Student: What is the target, and where does the binder sit?

Tutor: It is a bacterial FHA domain-containing protein. The site combines strands and loops, with hydrophobic side chains among charged ones. All structures and outcomes here are computed predictions, untested by experiment.

Student: Here is the target sequence: MKRREETMPKLSISGDNGKNKEIPLPPQNFHIGRNEKNDLVLPDKTVSRQHARLLFNSDLHLWQIENLSTTNPVFHNDKQLVKPSLLFDQDVIEIGIYTLTFADDERLSDE

And the starting minibinder, of 80 residues: EIKVKAFVEGNYLIAQIVDRNGNEYEYRIPISESMVVSPKLLNLIAQGIKFYLETSADGGEPEDEEIYRIIRDYLRRYAR

Structure prediction before any mutation:
């Protein structure tokens, strides 16, 4: 049985044969791309070998996403990502045919 | 340089922005009487807004809904 950390965010993935996956994000650089050396491998021709990076910005206490591809876009909430952008709970990321949802489920509010 | 300040005035969180061209923007977000917003949290909010504006493709004209989203997310997670 895996122990779940309360502050660890996750990525939910769709767009590959309809199967949903959840992948935890440890507090370190997290690389996404077609190449098998990425932390998340999206094996489709619409994805660059090294396509995107998620990282925790310790100065801001927030996650951010960067497009590492010079030729293929990343969309963040329907806007093409040009520079690093902040990620908030339930943000949607589009990479090639894949749609990813960022979940940061630290819940402290009763409101 | 983009400048952002965040502070509490009465029952409002105030964010004031000066963009690279000197244009000024102000956002006022009601907060509950019971909400505690520390100086550290105010600084995080200001820095988060500044980061968003600095990384915007068009040189940093704020989108109101993005400013509100940044502020509300910080408050939800870290305000007491």
């Amino acid at each position: 049985m895996k122990r779940r950390e309360e502050t660890m965010p996750k990525l939910s993935i769709s767009g590959d044969n309809g199967k949903n996956k959840e992948i935890p994000l440890p507090p370190q650089n997290f690389h996404i791309g077609r190449n098998e050396k990425n932390d998340l491998v999206l094996p489709d021709k619409t994805v660059s070998r090294q396509h995107a990076r998620l990282l925790f910005n310790s100065d801001l206490h927030l996650w951010q996403i960067e497009n590492l591809s010079t030729t293929n876009p990343v969309f963040h909430n329907d806007k093409q990502l040009v520079k690093p952008s902040l990620l908030f709970d339930q943000d949607v990321i589009e990479i090639g045919i894949y749609t990813l949802t960022f979940a940061d489920d630290e819940r402290l509010s009763d409101e | 340089e983009i400048k952002v300040k965040a502070f509490v005035e009465g029952n409002y969180l105030i964010a004031q922005i000066v963009d690279r061209n000197g244009n000024e923007y102000e956002y006022r977000i009601p907060i509950s009487e019971s909400m505690v917003v520390s100086p550290k949290l105010l600084n995080l909010i200001a820095q988060g807004i500044k980061f968003y504006l600095e990384t915007s493709a068009d040189g940093g004209e704020p989108e109101d809904e993005e400013i509100y989203r940044i502020i509300r997310d910080y408050l939800r997670r870290y305000a007491r």

Each step mutates the incumbent, the best binder so far. Would ordering F51Y+I70M give me a better binder?

Tutor: No, a far worse one is predicted. The binder's Phe51, in helix 1, rests against target Leu60, Pro84, Ser85 and Leu86, while its Ile70, in helix 2, meets target Phe88. The variant has no reliable placement. A hydroxyl may suit that largely hydrophobic patch poorly, but either mutation could be responsible.

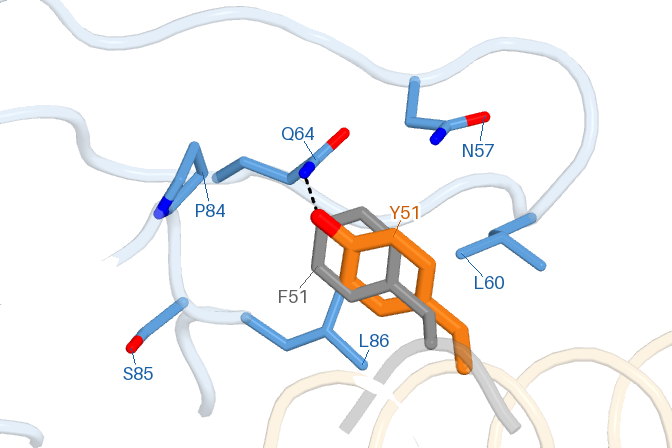
F51Y is shown near Leu60, Pro84 and Leu86, with the old side chain gray, the new one orange and target residues blue. Each close-up shows one of several predicted models, with close polar atoms joined by dashes; the text goes by what most predictions agree on, which may be fewer bonds.

Student: Is the binder improved by R77K?

Tutor: It appears not; the prediction hardly changes. In helix 2, lysine keeps arginine's salt bridge to target Asp104 but drops its hydrogen bond to the target's His61 backbone, which therefore seems dispensable.

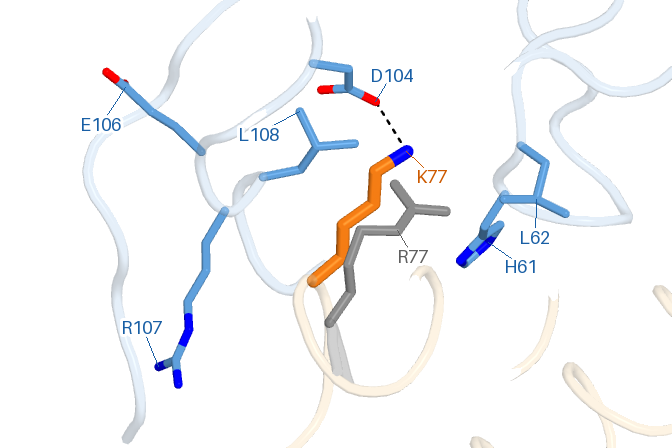
R77K is shown with target His61 and Asp104.

Student: Does F51H+R69K confer improved recognition of the target?

Tutor: No, predicted recognition worsens greatly, with no dependable pose. Arg69, in helix 2, lies against target Phe88 and forms a salt bridge with target Asp91. Lysine keeps the charge but shortens the reach, while histidine makes position 51 more polar. Either could hurt.

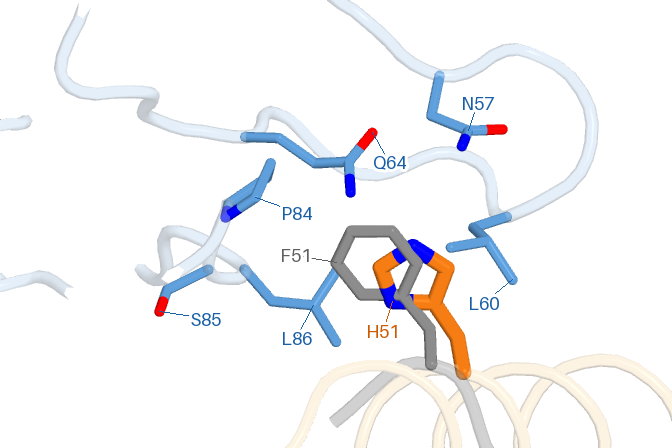
F51H is shown with target Leu60, Pro84 and Leu86.

Student: Does F51D+E54R bring about stronger binding than the incumbent's?

Tutor: No, modelled binding weakens sharply, and the placement is uncertain. Glu54, in helix 1, only grazes target Lys83, whose charge arginine would share. Aspartate at 51 would put a charge among target leucines, plausibly the larger cost.

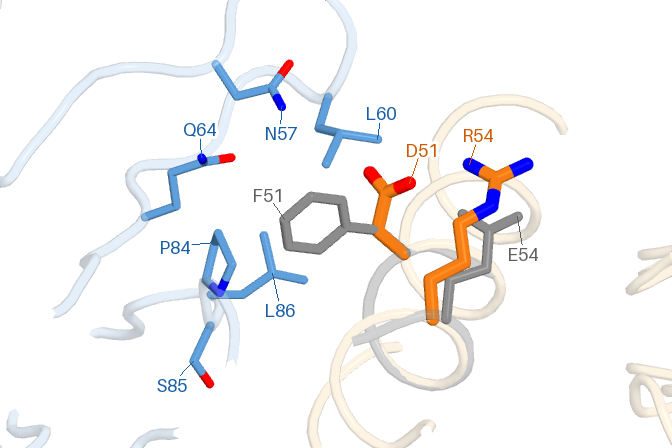
F51D+E54R is laid onto the earlier pose, near target Leu60, Pro84 and Leu86.

Student: Would L44M be a better binder to order?

Tutor: No, it is predicted to be worse. Leu44, in helix 1, sits against target Leu60 and His61, and methionine yields no trustworthy pose. Both side chains are hydrophobic, so leucine's shape may matter.

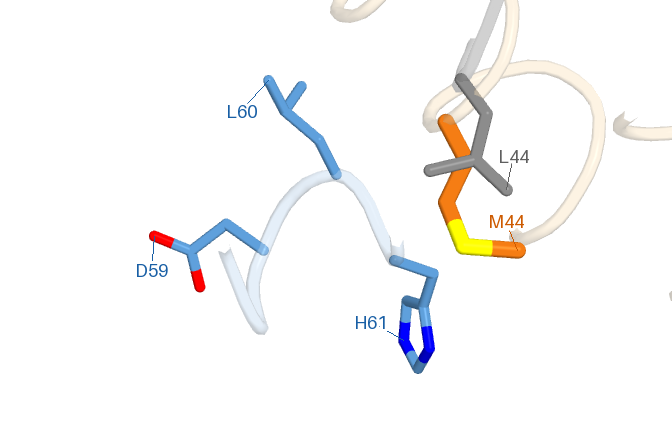
L44M is shown with target Leu60 and His61.

Student: Is the binder improved by R69E+Y74A?

Tutor: It appears not; predicted binding worsens greatly, without a credible pose. Tyr74, in helix 2, hydrogen-bonds to the target's Leu60 backbone and contacts its Leu62. Alanine can replace neither interaction, and Glu69 would probably repel target Asp91.

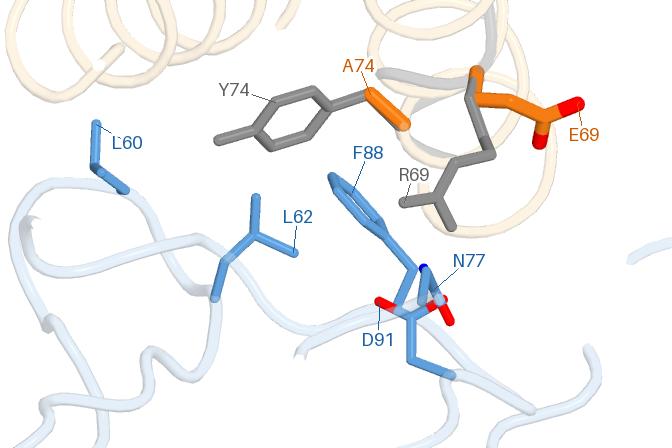
R69E+Y74A is laid onto the earlier pose, near target Leu60, Leu62 and Asp91.

Student: Does L44I+Y74W improve recognition?

Tutor: No, computed recognition worsens, and the binder cannot be placed with confidence. Isoleucine branches differently, and tryptophan is bulkier and lacks tyrosine's hydroxyl. Either might spoil the fit around target Leu60.

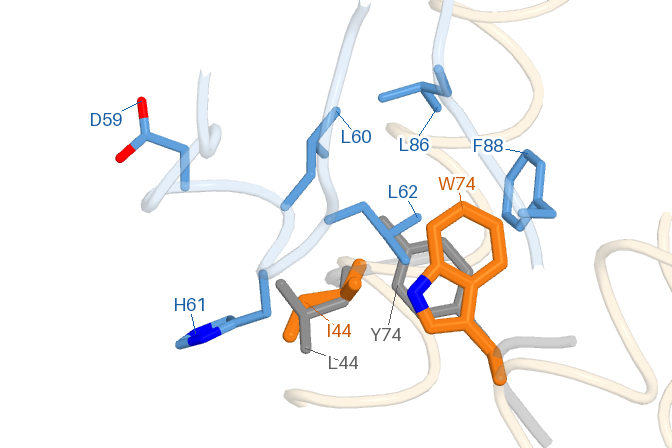
L44I+Y74W is shown with target Leu60, His61 and Leu62.

Student: Does A57K strengthen binding?

Tutor: No; predicted binding roughly matches the incumbent's. Ala57, in a loop, has no lasting target contact, and lysine only brushes target Lys83. The binder's Arg77 and Tyr78 pick up target Leu108 while its Leu44 loses His61, with no net benefit.

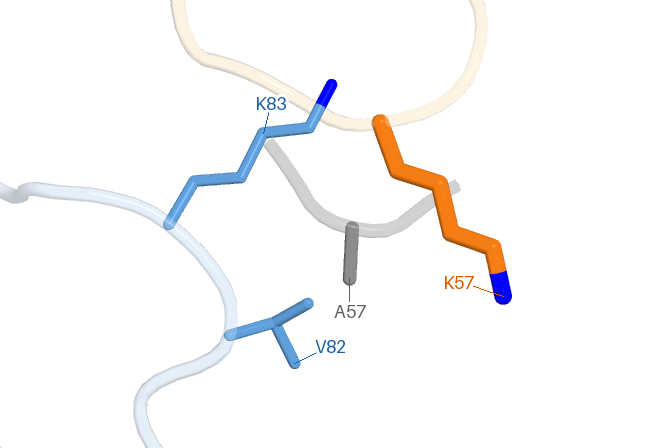
A57K is shown with target Val82 and Lys83.

Student: Would ordering T55E+R69I get me a better binder?

Tutor: No, the prediction is far worse, with no reliable pose. Thr55, in a loop, touches target Lys83 and Pro84 and hydrogen-bonds to the proline's backbone. Glutamate may forfeit that bond, and Ile69 cannot form a salt bridge; their effects are inseparable here.

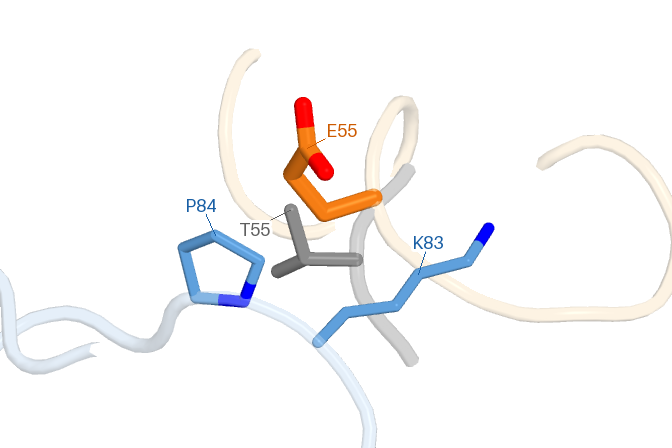
T55E is shown with target Lys83 and Pro84.

Student: Is the binder improved by D73Y+R76S?

Tutor: It appears so in the predictions, and this becomes the incumbent. Both positions lie in helix 2. Asp73 touches only target Phe88, whereas tyrosine also reaches Leu62 and hydrogen-bonds to the His61 backbone. Ser76 replaces arginine's glancing contacts with a hydrogen bond to target Glu106. The binder's Ser56 and Asp58 also engage target Ser85 and Lys83, respectively. An aromatic ring plausibly suits the hydrophobic surface better than an acid, though neither mutation is isolated.

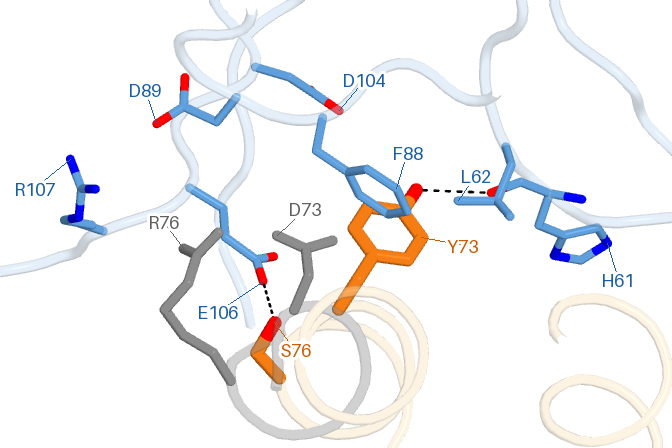
D73Y+R76S is shown with target His61, Leu62, Phe88 and Glu106.

Student: Does A79S confer improved recognition?

Tutor: No; modelled recognition is essentially unaffected. Neither side chain at this loop position keeps steady contact with the target.

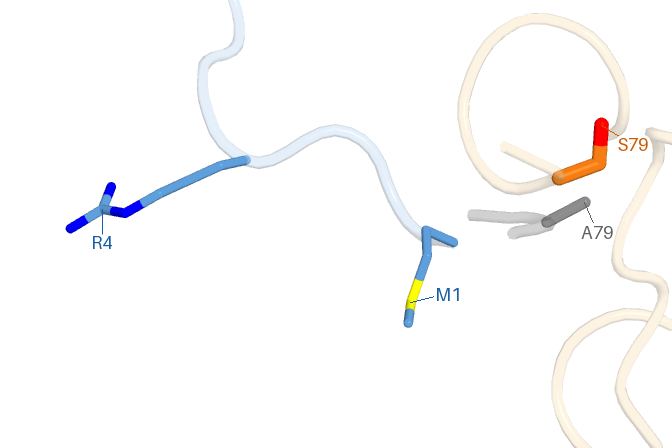
A79S is shown with target Met1 and Arg4.

Student: Does R77A+A79K bring about stronger binding?

Tutor: No; predicted binding stays about level. Position 77 gives up target Asp104 and Glu106 and gains a backbone hydrogen bond with Leu108. Lys79 approaches the like-charged target Arg107, and binder Tyr78 loses His61. The Asp104 salt bridge seems expendable too.

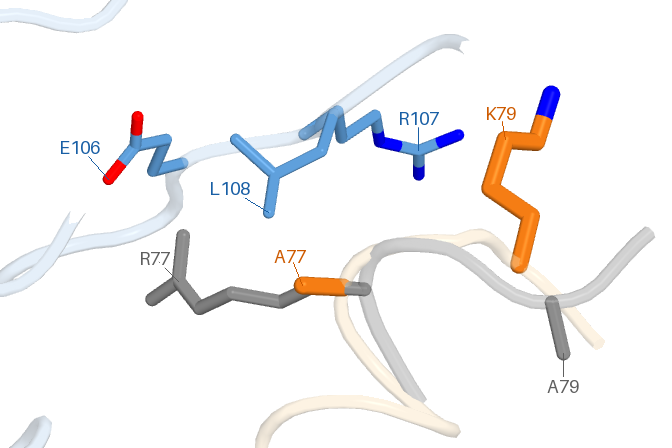
R77A+A79K is shown near target Glu106, Arg107 and Leu108, with the old binder laid onto the new pose.

Student: Would ordering R69E alone give me a better binder?

Tutor: No, a worse one is expected. Glutamate still touches target Phe88, but puts a negative charge beside Asp91, where arginine makes a salt bridge. Binder Glu63 also loses its bridge to target Lys79. Charge pairing at 69 appears to matter.

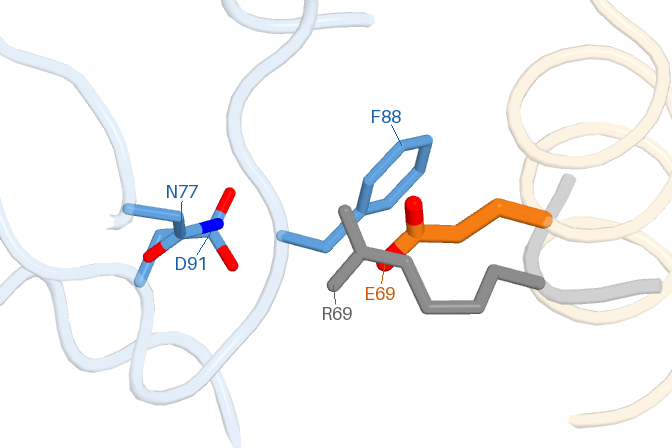
R69E is shown with target Phe88 and Asp91.

Student: Is the binder improved by S76R+R77K?

Tutor: It appears not; little changes in the prediction. Arg76 gives up serine's bond to target Glu106 and sits near the positive Arg107. Lys77 keeps contact with Glu106 but loses Asp104. Since Ser76 can go without evident cost, Tyr73 probably accounts for the earlier gain.

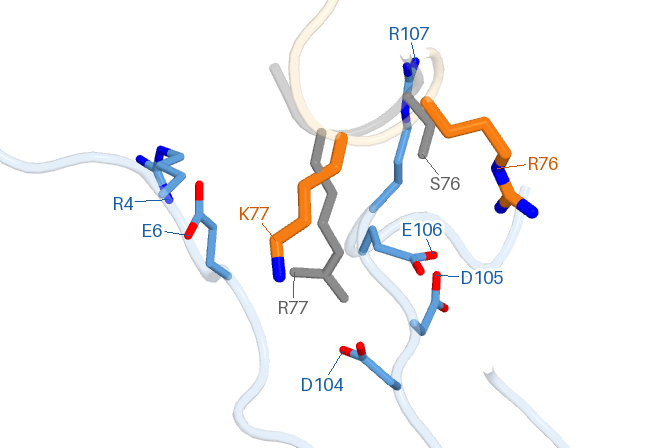
S76R+R77K is shown with target Asp104, Glu106 and Arg107.

Student: Does F51L+R77L confer improved recognition?

Tutor: Yes, predicted recognition improves greatly, making this the incumbent. Leu51 keeps phenylalanine's contacts with target Leu60 and Leu86 and adds Gln64. Leu77 trades target Asp104 and Glu106 for Arg3. Binder Gln47 now meets target Leu60, and binder Ser56 swaps its Ser85 bond for a backbone bond with target Pro84. A smaller hydrophobic residue at 51 may let the helix settle better, but Leu77 could share the credit.

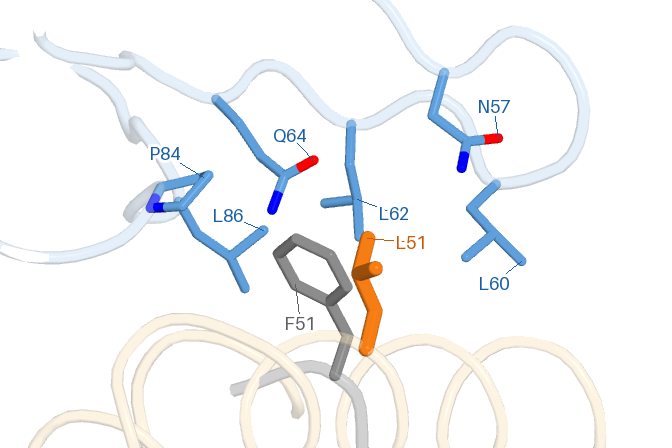
F51L is shown with target Leu60, Gln64 and Leu86.

Student: Does Y73W bring about stronger binding?

Tutor: No; computed binding is on a par with the incumbent's, so tyrosine stays. Tryptophan keeps target Phe88 and reaches Asp104, but loses Leu62 and the His61 hydrogen bond. A large ring against Phe88 may be what counts.

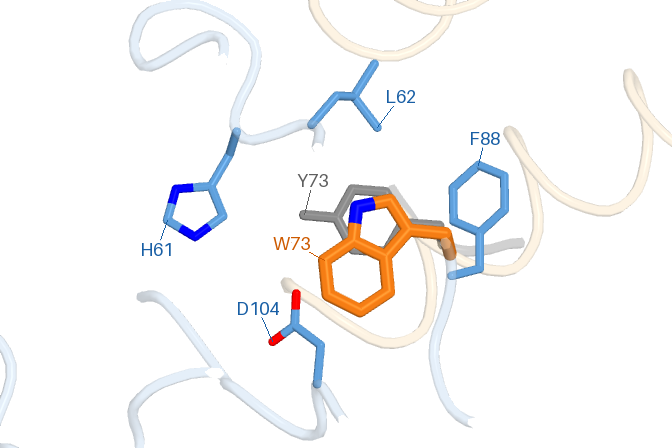
Y73W is shown with target His61, Leu62, Phe88 and Asp104.

Student: Would S76R on its own be worth ordering?

Tutor: Yes, it is predicted to be better, and it becomes the incumbent. Ser76 now has no steady partner, whereas arginine hydrogen-bonds to the backbones of target Asp104 and Glu106 and lies along Arg107, despite their like charges. Arginine offers no evident advantage beside Arg77 or Lys77, so its benefit may depend on the new leucines, perhaps on having an uncharged neighbour.

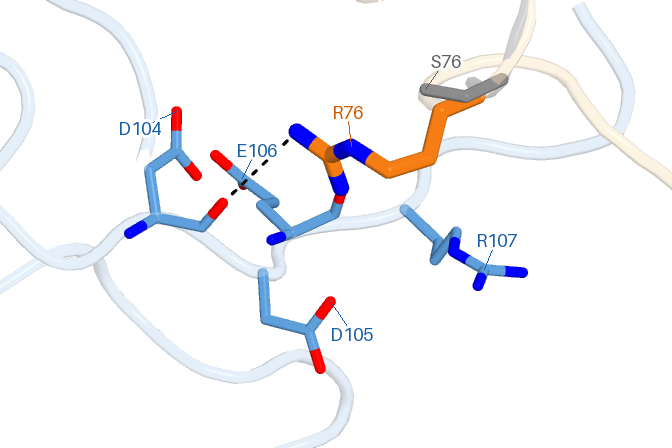
S76R is shown with target Asp104, Glu106 and Arg107.

Student: Is the binder improved by Y74L?

Tutor: It appears not; modelled binding worsens sharply. Leucine only skims target Leu60, losing tyrosine's hydrogen bond there and its contact with Leu62. Binder Arg76 also loses its bond to target Asp104, and binder Leu77 leaves Arg107, suggesting that Tyr74 helps seat helix 2.

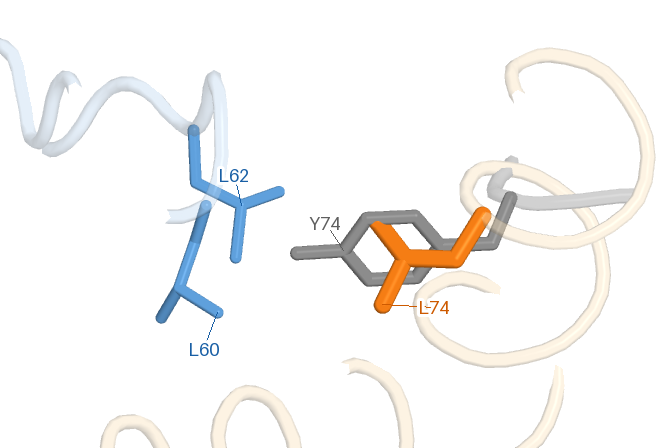
Y74L is shown with target Leu60 and Leu62.

Student: Does R69M confer improved recognition?

Tutor: No, predicted recognition worsens. Methionine still touches target Phe88 but cannot pair with Asp91, and the binder's Leu51 and Thr55 both lose target Gln64. Hydrophobic contact alone seems insufficient at 69.

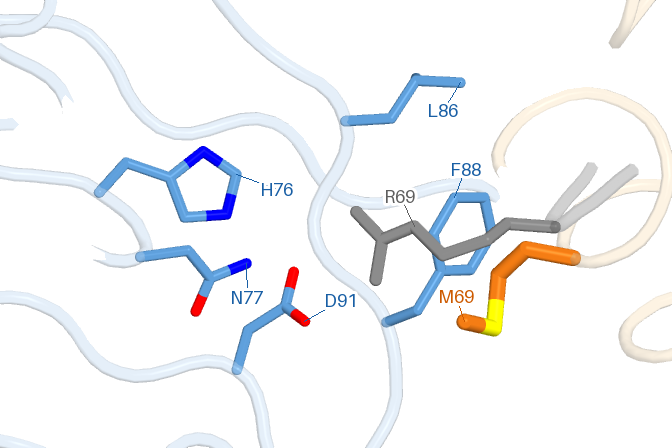
R69M is shown with target Phe88 and Asp91.

Student: Which design is best overall?

Tutor: The one carrying F51L+D73Y+R77L, with position 76 back at its original arginine. It is predicted to bind far better than the start, with a confidently modelled interface.

Its sequence is: EIKVKAFVEGNYLIAQIVDRNGNEYEYRIPISESMVVSPKLLNLIAQGIKLYLETSADGGEPEDEEIYRIIRYYLRLYAR

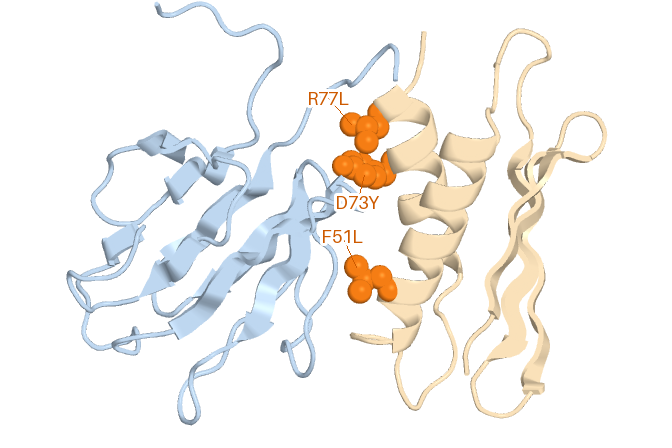
The final complex is shown with the target pale blue, the binder pale orange and side chains that differ from the start as orange spheres.

Student: What does this target want from a binder?

Tutor: The predictions favor hydrophobic coverage of target Leu60, Leu62, Leu86 and Phe88, supported by well-placed polar bonds. In the binder's helix 1, that means leucines at 44 and 51, against target Leu60. In its helix 2, it means Ile70 against Leu86 and Phe88, a large aromatic at 73, Tyr74 bonding to the Leu60 backbone, and Arg69 pairing with Asp91. With both new leucines present, Arg76 helps by reaching the target's backbone, while Leu77 rests against target His61, Arg107 and Leu108. Binder loop residues Thr55, Ser56 and Asp58 hold target Gln64, Pro84 and Lys83.

The predictions disfavor methionine at 44, an acidic or neutral residue at 69, and replacing Tyr74. More polar residues at 51 also look risky, though they appear only in paired mutations. Changes at 57 and 79 make little predicted difference, and position 77 needs no salt bridge.